# Design review: a minibinder against an Asgard FAD synthase

## The starting design and its site

The starting design was an 88-residue minibinder that laid a β-sheet against FAD synthase from the Asgard group. All structures were computed, and the outcomes reflect predictions rather than measured affinities.

Target sequence: MAGKRVLAAGKFDILHLGHIAYLEQARELAGEDGELIVVIARDSTIVRERGAPPVFPQEQRRRLVQSLRVVDKAVIGYEGADPSRIVTEYRPDVIALGYDQRLDVEKLQQQLRSHGITVDVVRLEKRSADGLSSSTRIRKRIIEYYKNNGTVR

Starting binder: QFENGEYELIDVELEDENPLSENEVELFFKLIFKNKKSGKEYEGYAFAVFDKNGNLLKVTFAYVPNVSEEVKEEAIKRIKKIYKKLKQ

Modelled complex:
């Protein structure tokens, strides 16, 4: 198959195997000759959504994701509700949505078509991952260690 | 999370700017608070929405210690000052 430019997006705070499963699926869509670009959520976006900051600041999260073998480029997203800016800049062939990501796909595609841009949107499946595969469960495990074992030095 | 007690505001830094519309912008701030007793510093955050005329429409504090109203008012004063400098 011809290589495709695939755009994936997320918070990618404390990296875990759930993140890896998502990005591996996105890499499969790009193919061997394609490109996987990952958009990292801004700290402000996370605070707005969650009322609390991420564990890792956005540039650290970007650098961590950039270091993954399946990722060609990690970039920090734009602030705001309009996803068309990042799509217009990077011109992906495909947007890979995680199984639980919300996006008004018809609105986005209509908006992009009015600018002469066509992009496919693919919702990926939830793929099982062993062990701790959510940031919430990781944080909980760490908190339980402190409760049981005192302060970590 | 945050220690009990009294806090003072050490710093307010503009971190991000979000145009909500042609008439409104939301600014994202990092706030540094210092517990007066322990001397420890804590990061908190605020969102402030301004209209095109420079009026502050809304401030939302996020992940902040339980600070006095005087400390919140000081944060708002510094936020407004930063906005004014941004528009000069």
């Amino acid at each position: 198959m011809a290589g495709k430019r695939v755009l994936a997006a997320g918070k990618f705070d404390i990296l875990h195997l759930g993140h890896i499963a998502y990005l591996e699926q996105a890499r499969e869509l790009a193919g061997e000759d394609g490109e996987l670009i990952v958009v990292i959520a801004r700290d402000s976006t996370i605070v707005r959504e969650r009322g609390a900051p991420p564990v890792f600041p956005q540039e650290q999260r970007r650098r961590l994701v950039q270091s993954l073998r399946v990722v060609d480029k990690a970039v920090i997203g734009y602030e705001g509700a309009d996803p068309s800016r990042i799509v217009t800049e990077y011109r992906p062939d495909v947007i890979a949505l995680g199984y639980d990501q919300r996006l008004d796909v018809e609105k986005l595609q209509q908006q992009l078509r009015s600018h002469g841009i066509t992009v496919d949107v693919v919702r990926l499946e939830k793929r099982s991952a062993d062990g701790l595969s959510s940031s919430t469960r990781i944080r909980k495990r760490i908190i339980e260690y402190y409760k049981n074992n005192g302060t970590v030095r | 999370q945050f220690e009990n007690g009294e806090y003072e505001l050490i710093d307010v830094e503009l971190e991000d700017e979000n145009p909500l519309s042609e008439n409104e912008v939301e600014l994202f701030f990092k706030l540094i608070f210092k517990n007066k007793k322990s001397g420890k510093e804590y990061e908190g955050y605020a969102f402030a929405v301004f209209d095109k005329n420079g009026n502050l429409l809304k401030v939302t504090f996020a992940y902040v210690p339980n600070v006095s109203e005087e400390v919140k008012e000081e944060a708002i004063k510094r936020i407004k000052k930063i906005y004014k400098k941004l528009k000069q």

The binder's Phe28 and Phe47 rested on a target helix, both touching Ser44 and Val47, with Phe28 also reaching Asp43 and Phe47 reaching Arg48. Binder Tyr45 bridged target Val47 and Pro53, while binder Tyr63 covered the target loop at Ala52 and Pro53. Binder Asp16 and Glu26 formed salt bridges to target Arg42 and Arg48, respectively. Both lay near the like-charged target Glu79, which binder Asn18 touched.

## The aromatic face

With histidine in place of binder Phe47, predicted binding weakened sharply relative to the starting design. Phenylalanine had covered target Ser44, Val47 and Arg48, whereas the variant could not be placed reliably. A smaller, more polar ring probably suited this partly greasy surface poorly.

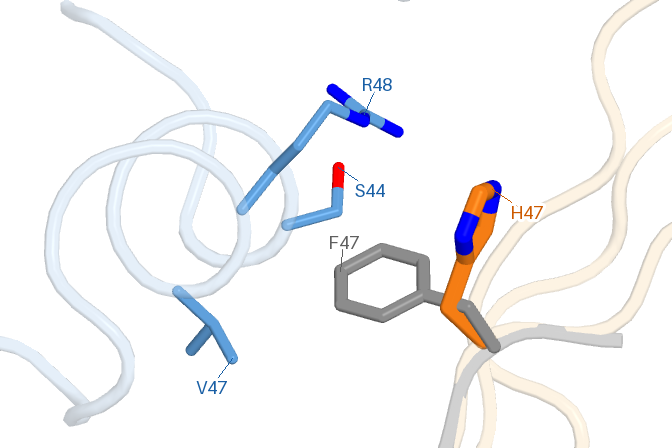
Histidine in place of Phe47, overlaid on the earlier pose by target Ser44, Val47 and Arg48, with the old side chain gray, the new one orange and target residues blue. In every panel, a dashed line is a polar contact in that particular model; the discussion ignores those that don't recur across predictions.

Given leucine in place of Tyr63, the binder was predicted to underperform the start badly. The ring had lain on target Ala52 and Pro53, and no dependable arrangement emerged without it. Proline stacks well against aromatic faces, which a branched side chain cannot supply.

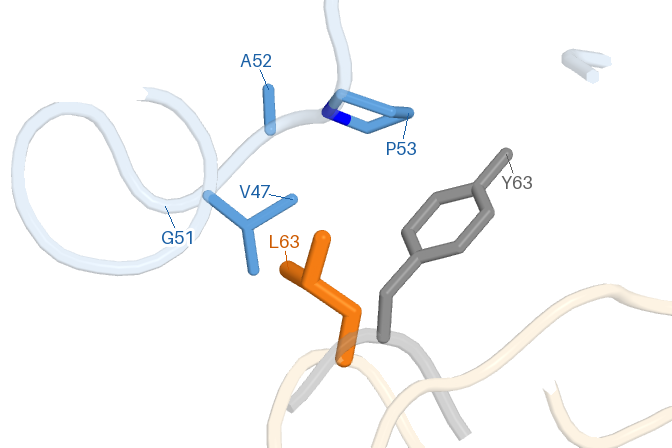
Leucine in place of Tyr63, near target Val47, Gly51, Ala52 and Pro53.

Alanine in place of binder Tyr63 was a large predicted loss. The methyl group only grazed target Gly51, and the binder shifted. Its Asp16 gave up packing on target Arg42 and a hydrogen bond to Ser44, moved away from Glu79 and bonded to Gln58. The ring therefore seemed to help position the whole sheet.

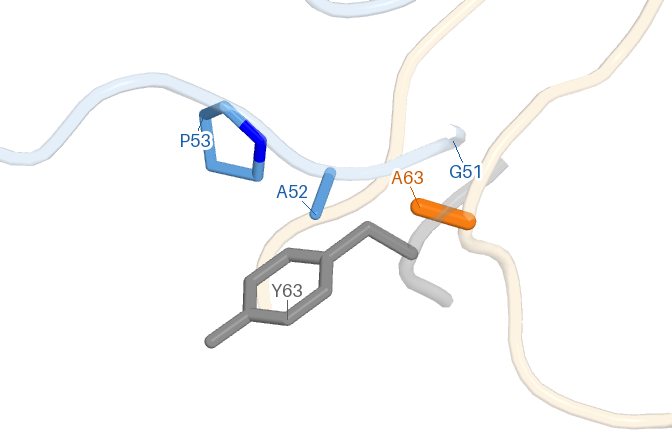
Alanine in place of Tyr63, near target Gly51, Ala52 and Pro53.

With methionine in place of binder Phe28 and leucine in place of Phe47, modelled binding fell steeply. Both rings had rested on the target helix around Val47, and their replacements left the docking uncertain. Hydrophobicity alone was apparently insufficient, though either mutation could have been responsible.

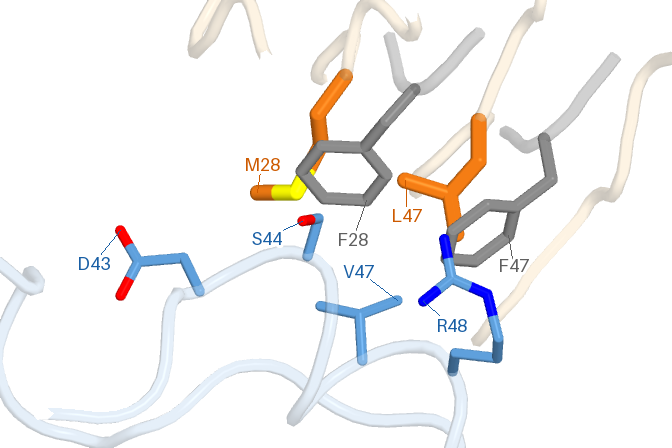
Methionine in place of Phe28 and leucine in place of Phe47, by target Asp43, Ser44, Val47 and Arg48.

The variant with tryptophan in place of binder Tyr45 was predicted to fare far worse than the start. Tyrosine had spanned target Val47 and Pro53, but the variant found no trustworthy fit. The indole may have been too bulky, or the hydroxyl may have mattered.

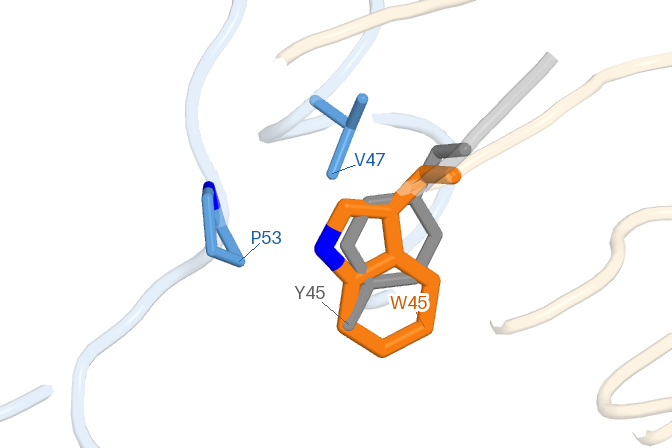
Tryptophan in place of Tyr45, beside target Val47 and Pro53.

## The first strand, the charges and the neighboring rings

Glycine in place of binder Glu17 was a heavy loss for predicted binding. Glutamate had only brushed target Glu79, so lost contact hardly explained why the complex became uncertain. Glycine's flexibility may have loosened the strand carrying Asp16 and Asn18.

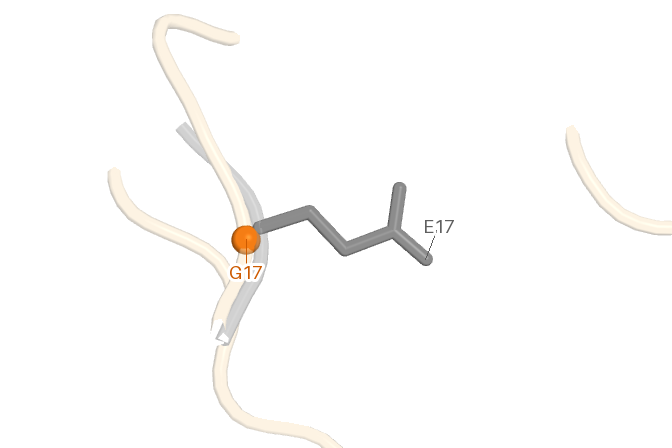
Glycine in place of Glu17, overlaid on the earlier pose, with no target residue close enough to draw.

With aspartate in place of binder Asn18 and arginine in place of Phe47, predicted binding weakened greatly. No reliable complex remained. One mutation put an acid where asparagine had touched target Glu79, and the other put a positive charge where the ring had met target Arg48. Either could have caused repulsion.

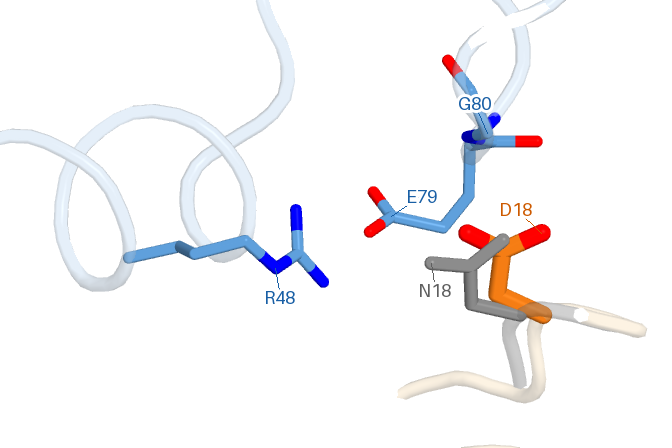
Aspartate in place of Asn18, overlaid on the earlier pose near target Arg48, Glu79 and Gly80.

Carrying phenylalanine in place of Tyr63, the binder plainly underperformed the start in prediction. The ring still covered target Ala52 and Pro53, and the drop was milder than with leucine or alanine. The hydroxyl apparently contributed something the contacts did not reveal.

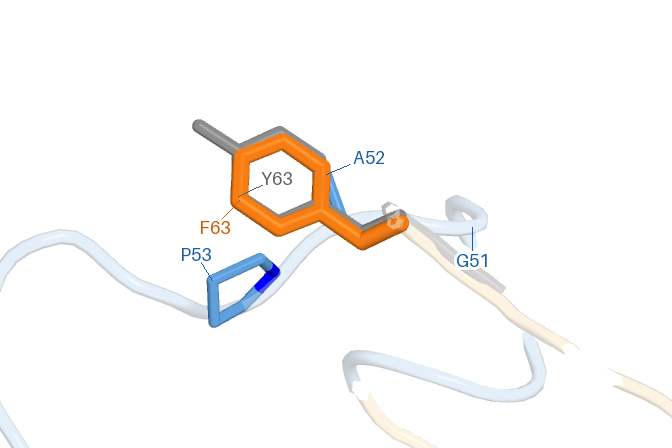
Phenylalanine in place of Tyr63, near target Gly51, Ala52 and Pro53.

Lysine in place of binder Glu26, with methionine in place of Phe47, was a severe predicted loss. Glutamate had paired with target Arg48 and the ring had leaned on it, while the variant had no well-defined placement. Any relief near target Glu79 was presumably outweighed by the charge reversal, the missing ring or both.

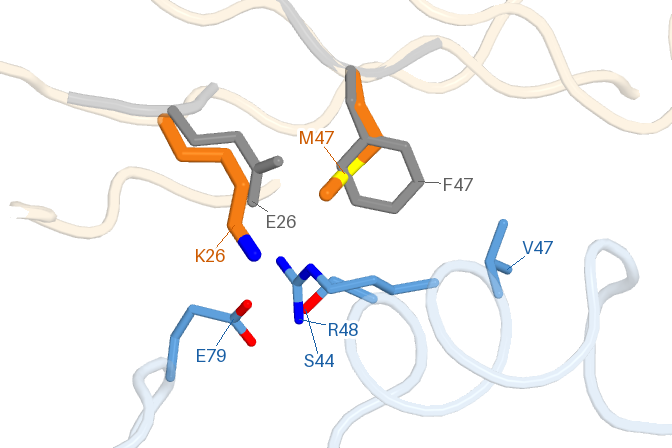
Lysine in place of Glu26 and methionine in place of Phe47, overlaid on the earlier pose by target Ser44, Val47, Arg48 and Glu79.

With arginine in place of binder Asn18, predicted binding improved, and this variant became the best design so far. Asparagine had touched only target Glu79, whereas arginine lay against Arg48 as well. Its reach and the nearby acid plausibly offset the like charge of Arg48. Binder Asp16 stopped packing on target Arg42 but kept its salt bridge.

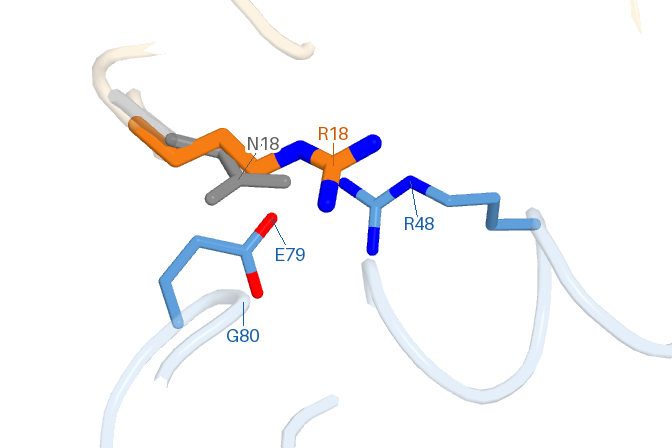
Arginine in place of Asn18, near target Arg48, Glu79 and Gly80.

With tryptophan in place of Phe28 and phenylalanine in place of Tyr63, the binder was predicted to fall far below the best design so far. The original rings had met the target's helix and loop, and the new pair gave no credible docking. Phenylalanine at 63 had already been costly alone, and the indole may have added crowding.

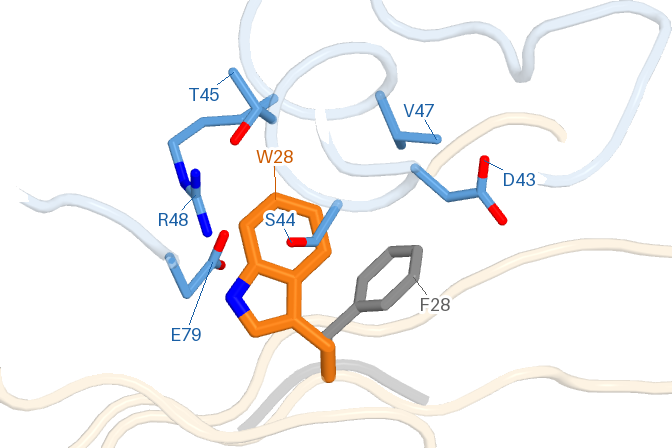
Tryptophan in place of Phe28, overlaid on the earlier pose by target Asp43, Ser44, Thr45, Val47, Arg48 and Glu79.

## The margins of the sheet and the target loop

Methionine in place of binder Glu17, with lysine in place of Thr60, was a gain for predicted binding, and both were carried forward alongside Arg18. Position 17 still only skimmed target Glu79, and position 60 made no lasting contact before or after. Removing an acid near Glu79 may have helped, but the contacts did not explain the gain, and neither mutation was tested alone.

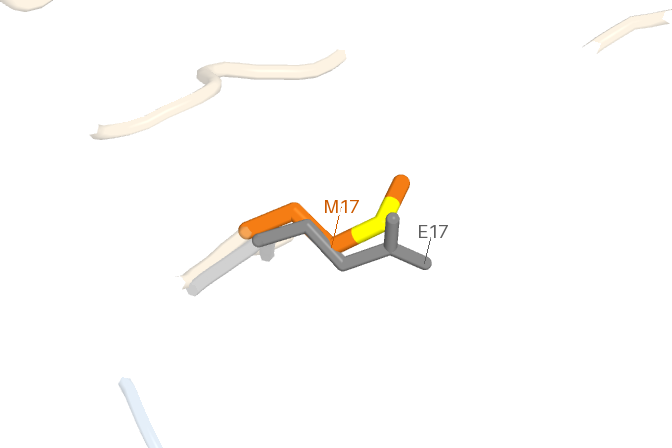
Methionine in place of Glu17, with no target residue close enough to draw.

With phenylalanine in place of binder Arg18 and leucine in place of Phe47, computed binding dropped far below the new best design. Both original residues had touched target Arg48, and the variant's position was unresolved. The new ring may have been ill suited to charged neighbors, but this pairing could not separate the two effects.

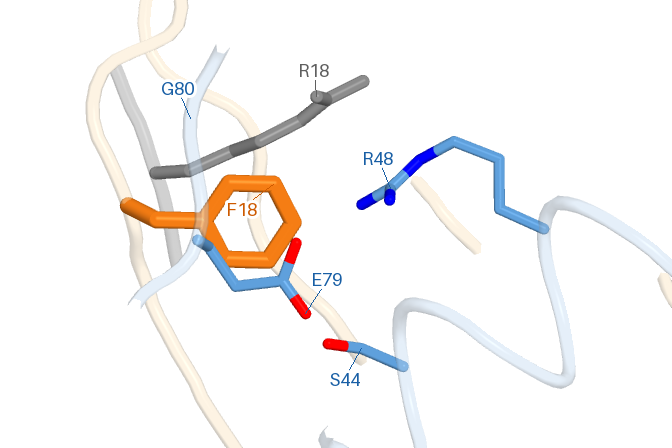
Phenylalanine in place of Arg18, near target Ser44, Arg48, Glu79 and Gly80.

Given arginine in place of Ala62 and glutamate in place of Tyr63, the binder was predicted to trail the best design so far by a wide margin. Alanine had lightly touched target Val47 and Gly51, and tyrosine had covered Ala52 and Pro53. No convincing complex formed, and the lost ring alone might have accounted for that.

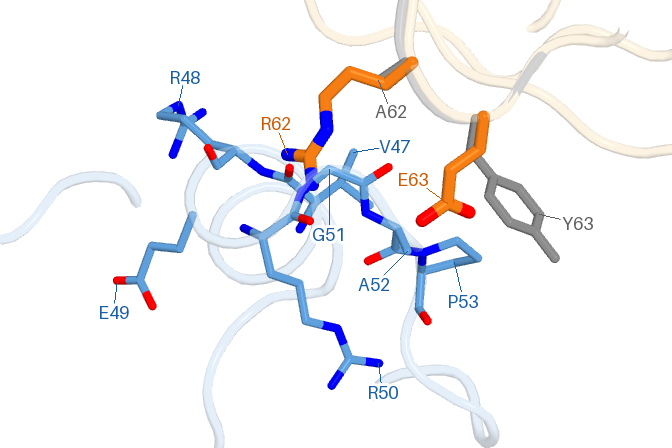
Arginine in place of Ala62 and glutamate in place of Tyr63, overlaid on the earlier pose along target Val47 to Pro53.

Arginine in place of binder Glu26 was a large predicted loss. It replaced the salt bridge to target Arg48 with a like charge, and the docking became unreliable. As a single mutation, it supported the inference that charge mattered here.

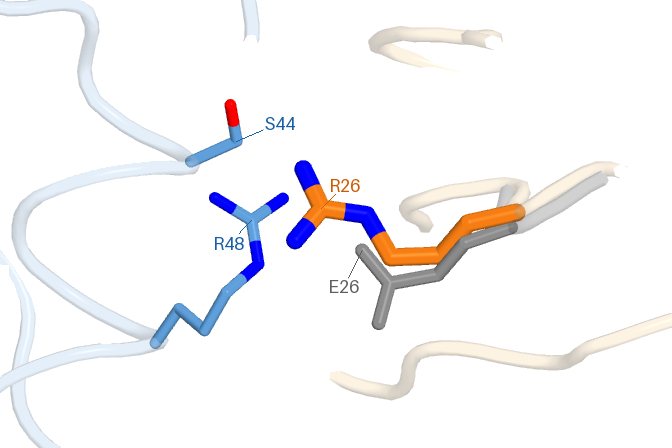
Arginine in place of Glu26, overlaid on the earlier pose near target Ser44 and Arg48.

With tryptophan in place of binder Tyr63, predicted binding was essentially unchanged, and tyrosine was retained. The indole covered target Ala52 and Pro53 just as tyrosine had. Both are large aromatics bearing a polar group, which may explain why they fared better than phenylalanine.

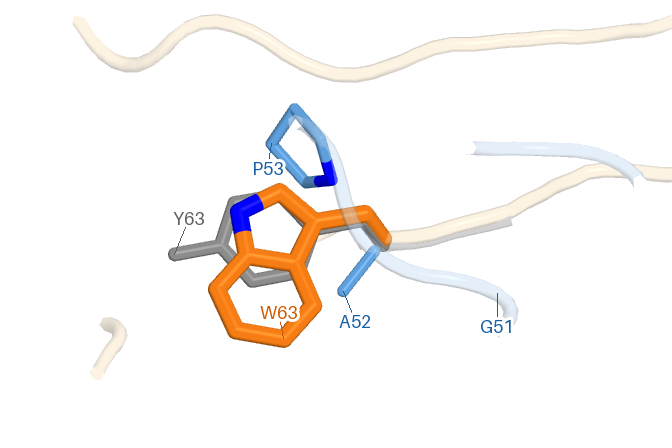
Tryptophan in place of Tyr63, near target Gly51, Ala52 and Pro53.

The variant with valine in place of binder Glu26 and methionine in place of Phe47 was predicted to underperform the best design so far severely. It lacked both the acid and the ring that had engaged target Arg48, and it could not be positioned with confidence. Avoiding a positive charge at 26 did not rescue the pairing with methionine.

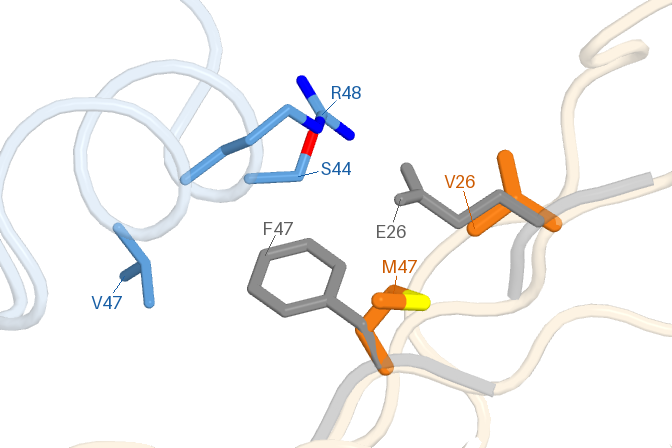
Valine in place of Glu26 and methionine in place of Phe47, overlaid on the earlier pose by target Ser44, Val47 and Arg48.

Isoleucine in place of binder Arg18, with arginine in place of Ala62, was a steep predicted loss. Isoleucine only grazed target Ser44, Arg48, Glu79 and Gly80. Binder Arg62 gained packing on target Val47 and a hydrogen bond to the Arg48 backbone. Those additions may have failed to repay the packing lost at 18, or may have brought strain of their own.

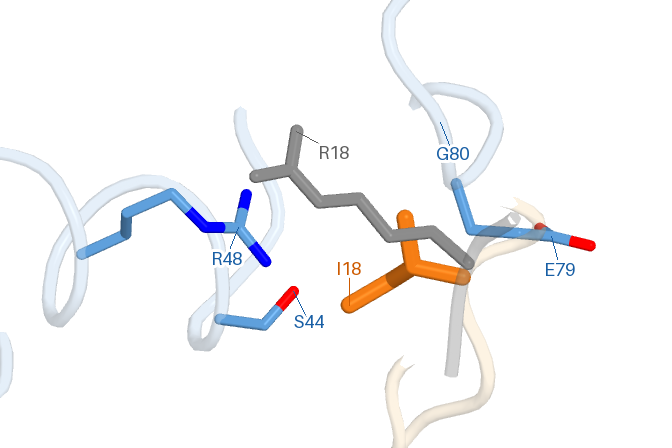
Isoleucine in place of Arg18, near target Ser44, Arg48, Glu79 and Gly80.

## The interface as a whole

The best design overall carried Met17, Arg18 and Lys60. Its interface was confidently modelled, and its predicted binding was far better than that of the start.

Final binder: QFENGEYELIDVELEDMRPLSENEVELFFKLIFKNKKSGKEYEGYAFAVFDKNGNLLKVKFAYVPNVSEEVKEEAIKRIKKIYKKLKQ

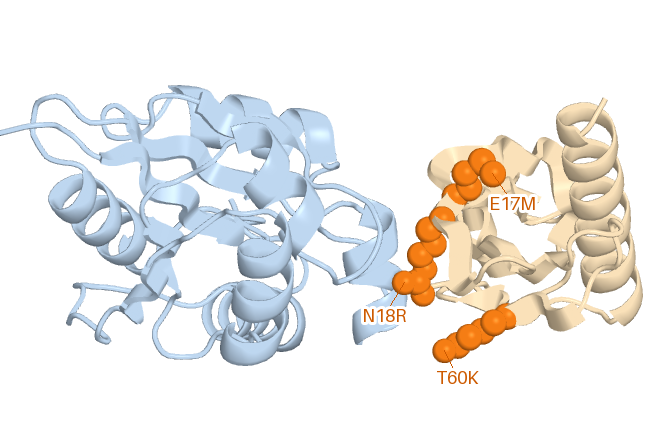
The final complex, with the target pale blue, the binder pale orange and the side chains that differ from the start as orange spheres.

The predictions favored an aromatic patch on the binder: phenylalanines at 28 and 47 against the target helix around Val47, tyrosine at 45 between target Val47 and Pro53, and tyrosine or tryptophan at 63 over target Ala52 and Pro53. Position 28 was changed only in pairs, so its requirements were less certain. Around this patch, they favored an acid at 26 facing target Arg48 and arginine at 18 along target Arg48 and Glu79. Binder Asp16 held target Arg42 and Ser44 but was never varied, and Met17 and Lys60 were supported only together.

The predictions argued against replacing Phe47, putting a non-aromatic residue or phenylalanine at 63, enlarging Tyr45, reversing the charge at 26 or placing glycine at 17.